The target is the Brix domain-containing protein from Methanobacterium (the sequence may be one domain of it): MSFRDVLLKSAALGFHETAVVSQIKGNPSKIEIYNENSELLLFLKITVSLLNLKGKINSDALSIRCEIEELKNPISDILKIPYGNSNKNLIWVKKGEGENKAIIEFYDKEGSVRDPRIYVKNWRFK
The starting binder is a nanobody (VHH): EVQLVESGGGVVQPGGSLRLSCAASGSKYTAIEMAWYRQAPGKQRELVALINHFGNTNSADSVKGRFTISRVNAKDTVYLQMNSLRPEDTALYYCYMLVDSDEGFDDYWGQGTLVTVSS

The two are predicted to dock like this:
């Protein structure tokens, strides 16, 4: 699986929004999402782990589960992905530990976790 | 620590022009966004124009076509060219910078420069 393609698809959000993934020494380190007026909607400082859990994610049927109250509405609104309680076709934003304030995982149509796992150190939204 | 210093404010007649400048100084930082905000008496502070670290810009509808934000090549200096000034542009103009730092995100504000547009 192309890690970059998964991140870009997960962050690319419709006609009027632009997602940018930045790398440091080949490792993804930032996800920035802007509206059509160049206003910042969401900035994530990240690290990425590949768990050798290759598989496809069906972007057309995704839902979001979010354990972090302040991110819950912004992430759903910005990504244009509704909330859901399904364990399948799921983006799960979990509480993190230590320097990683959140963990983002992707679950396929069978409910299996797939690459990548995204560790979020900080975020900013407007 | 970053300090922002504005200059270029003053009194001008309607239809006139002013150029505001904002120079950032301090420790090395990555500026995500630089912007101008303004606050008129009794009103909330509002965005006038922004420029992000990719060089993309946007301006409030009330100033589009009249005000232009720009920056000097790769420096943390930003300008606001204000043309066709109107009395309703009278306000205290603030420089703003959003910085990506090791500990998270930091917002910096200048002290403001006064623009008065009057007959």
């Amino acid at each position: 699986m192309s890690f970059r393609d998964v991140l870009l698809k997960s962050a690319a959000l419709g006609f009027h929004e632009t997602a940018v993934v930045s790398q440091i020494k080949g490792n993804p380190s930032k996800i920035e999402i802007y509206n059509e007026n160049s206003e910042l909607l969401l900035f994530l400082k990240i690290t990425v782990s590949l768990l050798n859990l290759k598989g496809k994610i069906n972007s057309d049927a995704l839902s979001i589960r979010c354990e972090i109250e302040e991110l819950k509405n912004p992430i759903s609104d910005i990504l244009k992905i509704p909330y859901g309680n399904s364990n399948k076709n799921l983006i799960w934003v979990k509480k993190g530990e230590g320097e990683n304030k959140a963990i983002i995982e992707f679950y396929d149509k069978e409910g299996s976790v797939r690459d990548p796992r995204i560790y979020v150190k900080n975020w900013r939204f407007k | 620590e970053v300090q922002l210093v504005e200059s270029g404010g003053g009194v001008v007649q309607p239809g006139g022009s002013l150029r505001l400048s904002c120079a950032a100084s301090g420790s090395k930082y990555t500026a995500i966004e630089m912007a101008w905000y303004r606050q008129a008496p009794g009103k909330q502070r509002e965005l006038v124009a922004l420029i992000n670290h990719f060089g993309n810009t946007n301006s409030a509808d009330s100033v589009k076509g009249r005000f232009t934000i720009s920056r000097v090549n790769a420096k943390d200096t930003v300008y606001l060219q204000m043309n066709s000034l109107r009395p309703e542009d009278t306000a205290l103009y603030y420089c703003y910078m959003l910085v990506d730092s090791d500990e998270g995100f930091d917002d910096y504000w200048g002290q403001g420069t006064l623009v008065t547009v009057s007959s």
Every structure and every outcome below is computed by a model; nothing here has been measured.

The first candidate carries two CDR3 substitutions, Gly104→Asp and Asp107→Tyr (numbers simply count along the chain). Computed binding goes down by a large margin, so the starting design remains the parent. In the parent, the backbone of the binder's Gly104 hydrogen-bonds to the target's Lys45, and Asp107 forms a salt bridge with the target's Arg124. With both changes in place the model can't settle on a reliable placement, so the new contacts can't be read. One plausible factor is charge: neutral Tyr can't replace the ionic partner Arg124 has in Asp107. The pair doesn't tell us what Gly104→Asp does alone.

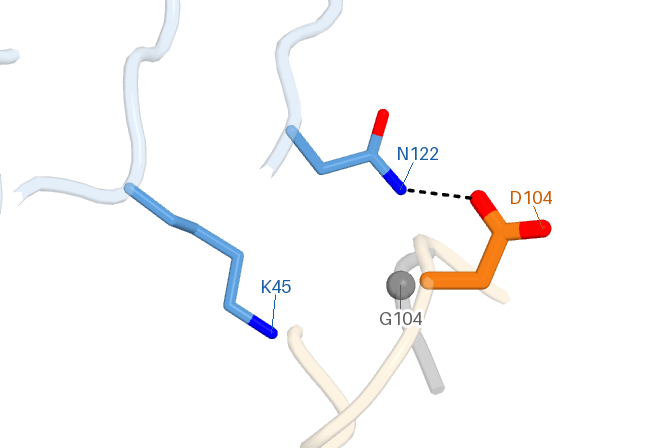
Modelled close-up of Gly104→Asp with target residues Lys45 and Asn122; the old side chain is gray, the new one orange and the target's residues blue. Dashes in these pictures mark polar contacts in a single prediction; the discussion ignores those that don't recur across predictions.

Next come Asn58→Lys in CDR2 and Phe105→Ile in CDR3. The predicted effect is strongly negative, and the parent is kept. Asn58 sits against the target's Asn37, while Phe105 covers a broad patch: Phe43, Lys45, Asn122, Trp123 and Arg124. The model loses its grip on how this candidate docks. Ile is smaller than Phe and has no aromatic ring, which may cost contact on that patch, but Asn58→Lys is an equally open suspect.

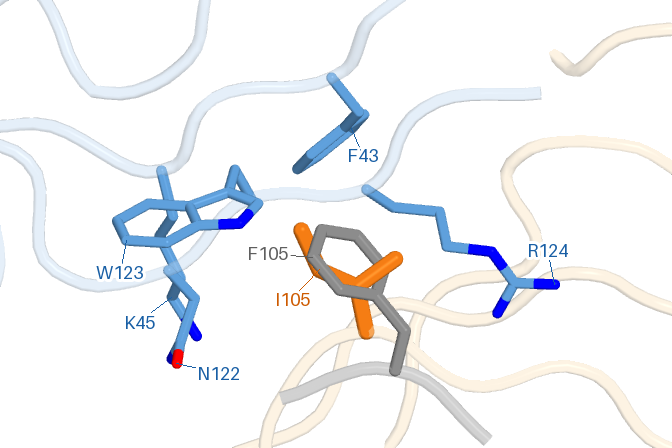
Modelled close-up of Phe105→Ile with target residues Phe43, Lys45, Asn122, Trp123 and Arg124.

Another candidate pairs Glu33→Trp in CDR1 with Thr57→Ile in CDR2. It is far inferior to the parent by the score, so neither substitution is carried forward. Glu33 makes a salt bridge with the target's Lys126; Thr57 only grazes Ser38. No dependable pose comes out for the variant. Trp is large and uncharged, so the likeliest loss is the negative charge facing Lys126, though the pairing leaves that unproven.

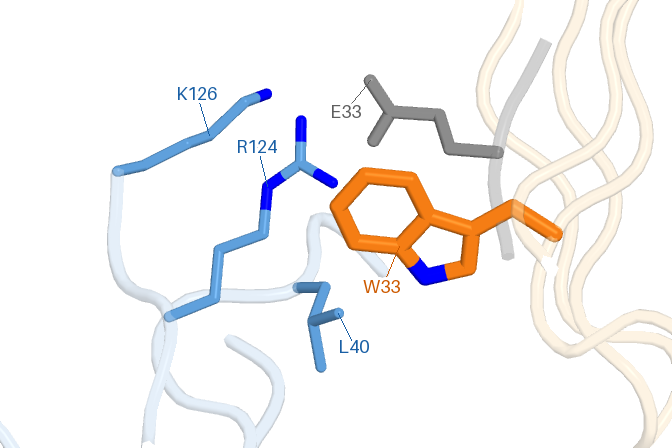
Modelled close-up of Glu33→Trp with target residues Leu40, Arg124 and Lys126.

Three substitutions come together here: Ile32→Met in CDR1, Phe54→Arg in CDR2 and Phe105→Tyr in CDR3. Computed binding goes down steeply, and the parent stands. All three original side chains make nonpolar contacts: Ile32 with the target's Phe43, Phe54 with Val20, Glu32 and Tyr34, and Phe105 with its wide patch around Phe43 and Trp123. The docking prediction becomes unreliable. Phe54→Arg is the most drastic change in character, putting a charge where an aromatic ring lay beside Val20 and Tyr34, but the trial can't assign blame.

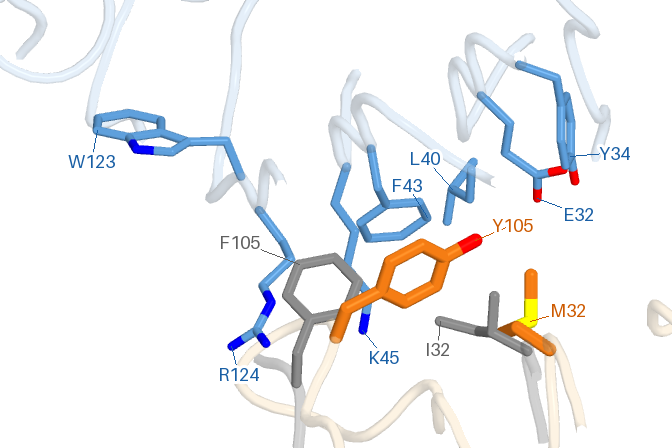
Modelled close-up of Phe105→Tyr and Ile32→Met with target residues Glu32, Tyr34, Leu40, Phe43, Lys45, Trp123 and Arg124.

Now Ile32→Leu in CDR1 with Asp100→Ile in CDR3. The predicted effect is again heavily negative, and the parent doesn't change. Ile32 rests on the target's Phe43, and Asp100 has salt bridges to both Lys30 and Lys45. The variant's placement can't be trusted. Ile32→Leu is a mild swap between similar hydrophobic side chains, whereas Asp100→Ile removes a negative charge from between two lysines; that makes the second the more natural suspect, no more than that.

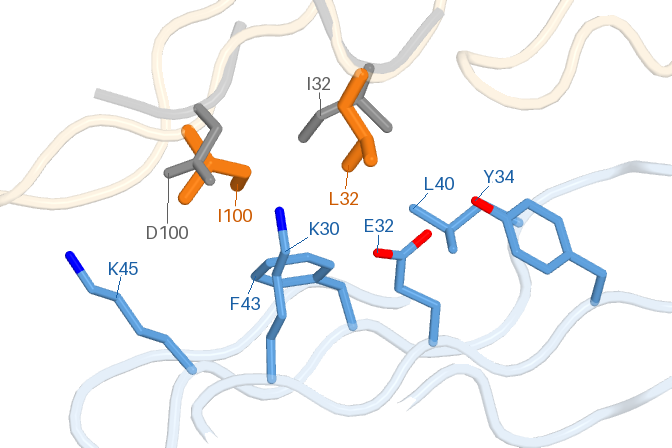
Modelled close-up of Asp100→Ile and Ile32→Leu with target residues Lys30, Glu32, Tyr34, Leu40, Phe43 and Lys45.

The next candidate changes CDR3 at three places: Leu98→Phe, Gly104→Asp and Phe105→Ile. This one is superior by the score, a clear gain, and it becomes the new parent with all three substitutions. Leu98 had only glancing contact with the target; Phe98 lies against Leu40, Phe43 and Arg124. Asp104 trades the backbone hydrogen bond to Lys45 for one to Asn122. Ile105 keeps Phe43, Asn122 and Trp123 but gives up Lys45 and Arg124. Elsewhere, Ile32 gains contact with Lys30, Glu33 hydrogen-bonds to the backbone of Leu40, and Asn52 reaches Tyr34. A reasonable inference is that the larger aromatic Phe98 makes up for the ring lost at 105. Both Gly104→Asp and Phe105→Ile appeared earlier in losing pairs, so neither is harmful in every context.

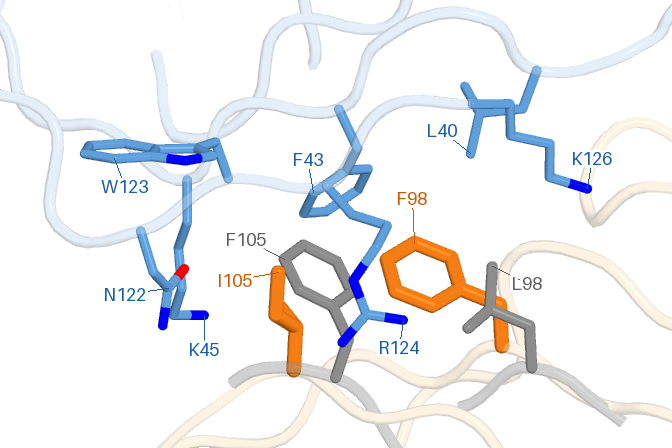
Modelled close-up of Phe105→Ile and Leu98→Phe with target residues Leu40, Phe43, Lys45, Asn122, Trp123, Arg124 and Lys126.

On this new parent, Ile32→Glu is combined with a second try of Asp100→Ile. Computed binding goes down by a large amount, and both are dropped. Ile32 touches the target's Lys30 and Phe43; Asp100 touches the same two and keeps its salt bridges to Lys30 and Lys45. The model offers no credible pose for the variant. The pair moves a negative charge from 100 to 32 rather than deleting it, which suggests that where the charge sits matters, not just the total.

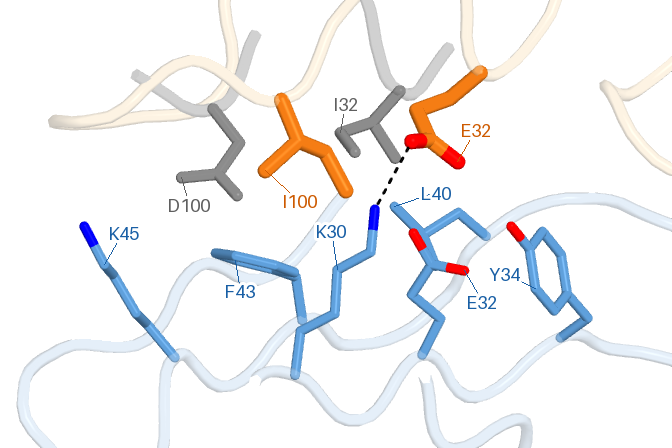
Modelled close-up of Ile32→Glu and Asp100→Ile with target residues Lys30, Glu32, Tyr34, Leu40, Phe43 and Lys45.

Three more CDR3 substitutions follow: Tyr96→Arg, Ser101→His and Ile105→Ala. The candidate is far inferior by the score, and the parent is retained. Tyr96 has no steady contact with the target at this stage, Ser101 hydrogen-bonds to Lys45 through its backbone, and Ile105 sits on Phe43, Asn122 and Trp123. The variant's binding mode is left undefined. Ala is much smaller than Ile and would cover less of Phe43 and Trp123, a likely contributor among three possible ones.

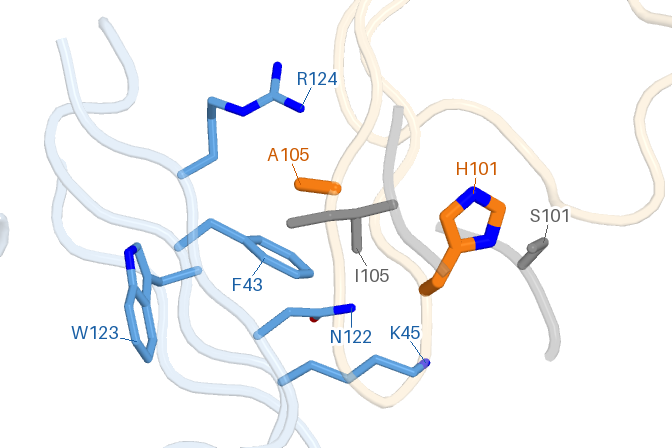
Ile105→Ala and Ser101→His laid onto the earlier design's pose, with target residues Phe43, Lys45, Asn122, Trp123 and Arg124.

Glu33→Asp in CDR1 is tried with Ile105→Glu in CDR3. The predicted effect is severely negative, so the parent holds. Glu33 has its hydrogen bond to the backbone of the target's Leu40 and its salt bridge with Lys126, while Ile105 has its largely hydrophobic seat. Again, no placement is reliable enough to interpret. Asp keeps the charge of Glu on a shorter side chain; Glu at 105 sets a charge against Phe43 and Trp123, which looks like the harsher change.

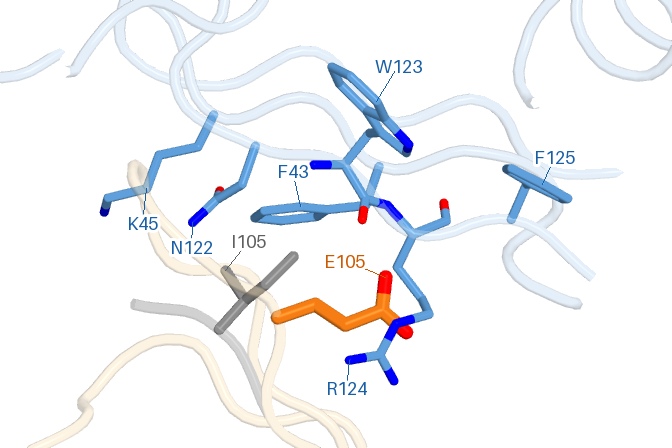
Ile105→Glu laid onto the earlier design's pose, with target residues Phe43, Lys45, Asn122, Trp123, Arg124 and Phe125.

Two CDR2 substitutions are next, His53→Arg and Asn56→Gly. Computed binding goes up clearly, and the candidate becomes the parent. His53 had a hydrogen bond to the target's Glu32; Arg53 forms a salt bridge with Glu32 and a hydrogen bond to Ser22. Position 56 merely brushes Ser38 before and after. Asn52 gains a hydrogen bond to the backbone of Ser38 and Ile105 regains contact with Lys45, while Asn58 loses a hydrogen bond to the backbone of Asn37 and Asp100 loses its packing against Lys30. Arg's positive charge opposite Glu32 is the plainest explanation, though Gly56 could also contribute.

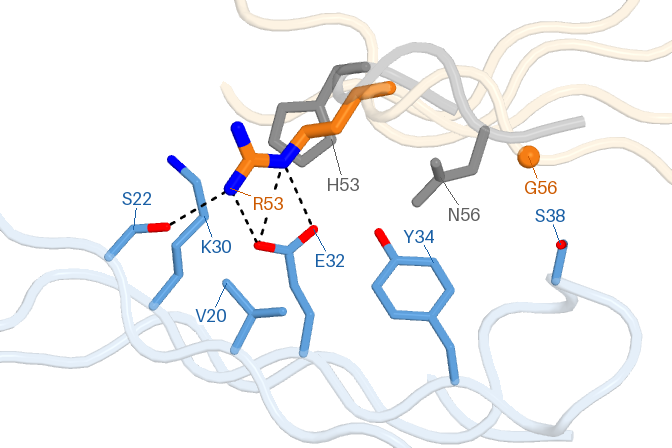
Modelled close-up of His53→Arg and Asn56→Gly with target residues Val20, Ser22, Lys30, Glu32, Tyr34 and Ser38.

CDR2 is then altered at three positions: Leu50→Val, Arg53→Leu and Gly56→Ser. The result is much inferior by the score, and none is kept. Leu50 lies against the target's Ser38 and Glu39, and Arg53 holds Ser22 and Glu32. The variant has no pose worth reading. Leu can't form the salt bridge to Glu32, which fits the drop, but the other two changes cloud the picture.

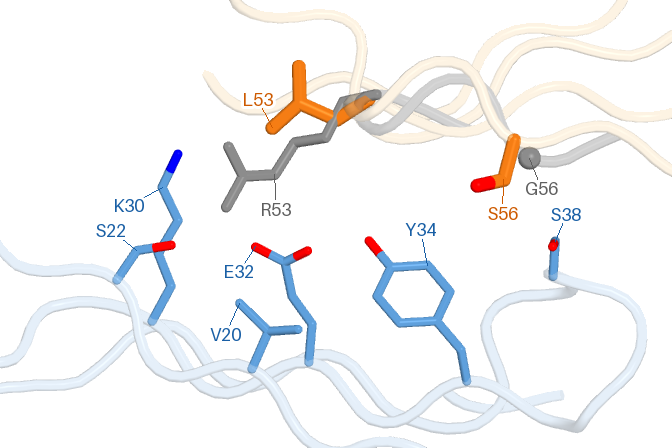
Modelled close-up of Arg53→Leu and Gly56→Ser with target residues Val20, Ser22, Lys30, Glu32, Tyr34 and Ser38.

Phe54→Leu in CDR2 goes in with Glu103→Asp in CDR3. By the score this is essentially level with the parent, which therefore stays. Phe54 touches the target's Val20 and Tyr34; Leu54 keeps only Tyr34. Residue 103 is peripheral either way, losing a slight touch on Lys121 and keeping one on Lys45. Ile32 picks up Leu40, which may offset the smaller side chain at 54.

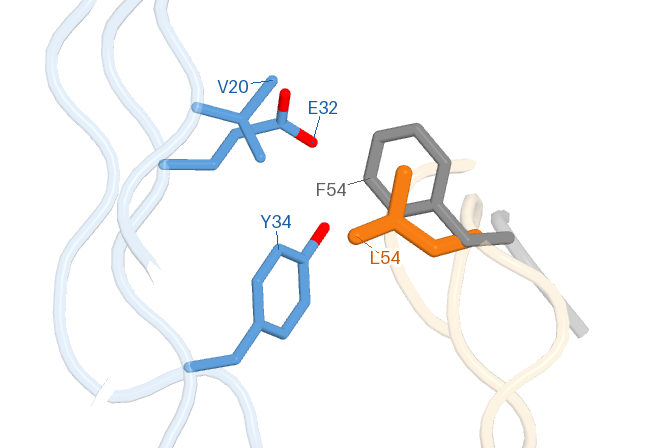
Modelled close-up of Phe54→Leu with target residues Val20, Glu32 and Tyr34.

The following candidate combines Glu33→Arg in CDR1 with Asn52→Ser and Phe54→Tyr in CDR2. The predicted effect is negative, and the parent remains. Tyr54 actually gains contacts, adding Glu32 and hydrogen bonds to Ser22 and Glu32. Against that, Arg33 loses the salt bridges to Arg124 and Lys126 and the hydrogen bond to Leu40's backbone, and Ser52 loses its hydrogen bond to Ser38's backbone. Tyr96's hydrogen bond to Arg124 and Ile105's contact with Lys45 vanish too. Putting a positive charge near Arg124 and Lys126 probably hurts.

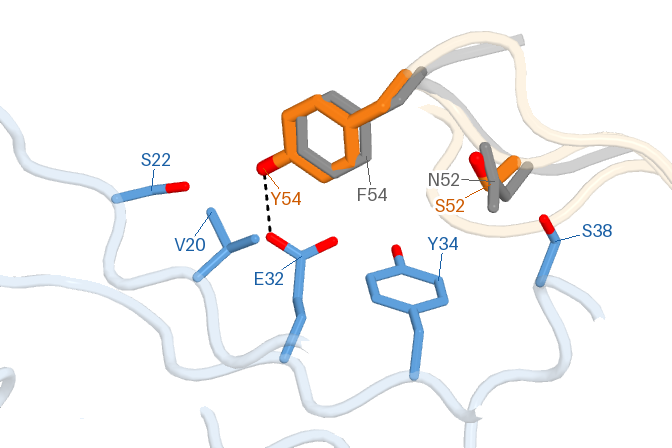
Modelled close-up of Phe54→Tyr and Asn52→Ser with target residues Val20, Ser22, Glu32, Tyr34 and Ser38.

Gly56→Ser returns, now with Ser101→Asp and Asp104→Asn in CDR3. Computed binding goes down, and the parent is unchanged. Ser56 still just skims Ser38, and Asp101 keeps the backbone hydrogen bond to Lys45. Asn104, however, is reduced to a light touch on the target's Asn122, where Asp104 had a hydrogen bond and close packing. Asp100 regains Lys30, but Ile32 loses it, Asn52 loses its bond to Ser38's backbone and Ile105 loses Lys45. The weaker hold on Asn122 may be part of the cause.

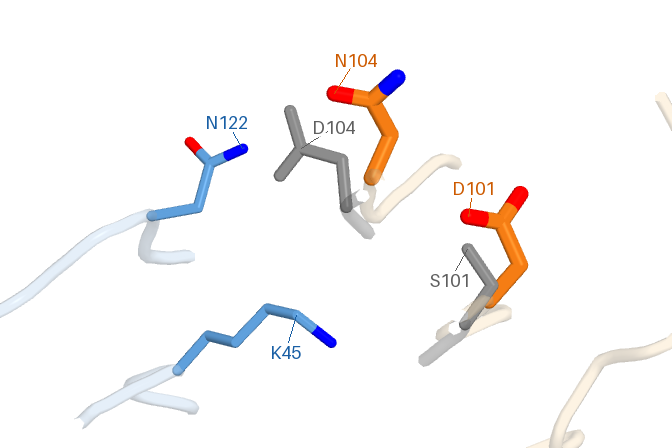
Modelled close-up of Asp104→Asn and Ser101→Asp with target residues Lys45 and Asn122.

The last candidate has Glu33→Met in CDR1, Asn58→Thr in CDR2 and Asp104→Glu in CDR3. It is inferior by the score, and nothing is carried forward. Met33 has no steady contact with the target, so the links to Leu40's backbone, Arg124 and Lys126 are gone. Thr58 still sits on Asn37. Glu104 only grazes Asn122, and Ile105 loses Lys45. The missing charge at 33 is a likely factor, with the longer acid at 104 another.

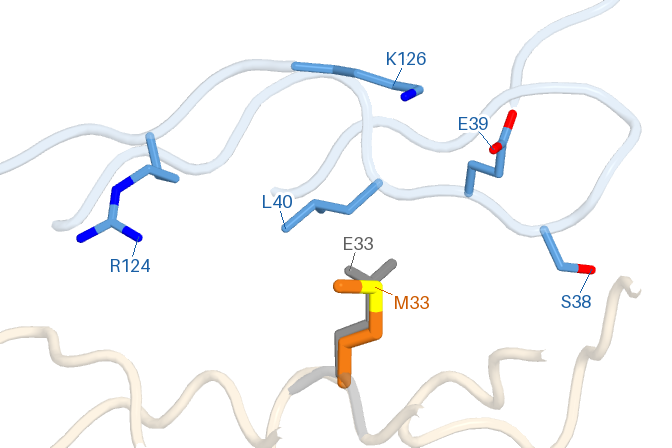
Modelled close-up of Glu33→Met with target residues Ser38, Glu39, Leu40, Arg124 and Lys126.

The best design overall is therefore the parent carrying Leu98→Phe, Gly104→Asp, Phe105→Ile, His53→Arg and Asn56→Gly. It is far superior to the start by the score, with moderate confidence in its predicted interface: EVQLVESGGGVVQPGGSLRLSCAASGSKYTAIEMAWYRQAPGKQRELVALINRFGGTNSADSVKGRFTISRVNAKDTVYLQMNSLRPEDTALYYCYMFVDSDEDIDDYWGQGTLVTVSS

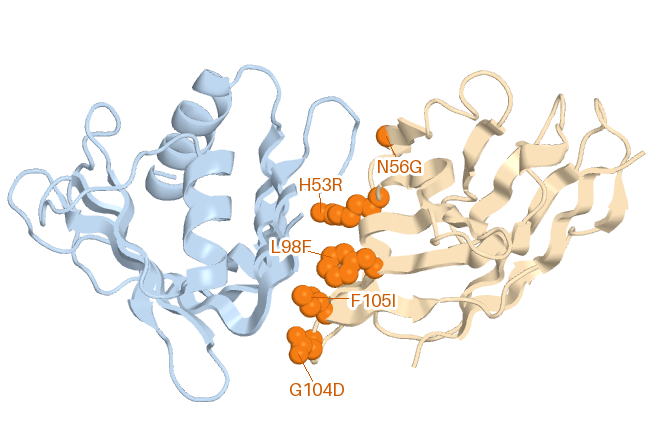
The whole modelled complex, with the target pale blue, the binder pale orange and the side chains that differ from the start shown as orange spheres.

So what does this target want? The predictions favor matching its charges. Acids suit binder positions 33, 100 and 107, facing Arg124 and Lys126, Lys30 and Lys45, and Arg124 respectively. Every replacement tried there accompanies a loss, including the shorter acid at 33. Arg suits 53, opposite Glu32. Between the charges, the target's Phe43 and Trp123 call for hydrophobic cover: Ile at 32 and 105, with Phe at 98. Avoid Ala or Glu at 105 and Glu at 32. At 54, a hydrophobic side chain facing Val20 and Tyr34 looks right; Leu is about as good as Phe, while Arg appears only in a heavy loss. At 104, Asp reaches Asn122 better than Asn or Glu does. Asn at 52 and 58 is worth keeping, and Gly at 56 is reasonable, though its own effect is unclear. Every candidate changes more than one residue, so these are leanings, not isolated effects; single substitutions would be the way to separate them.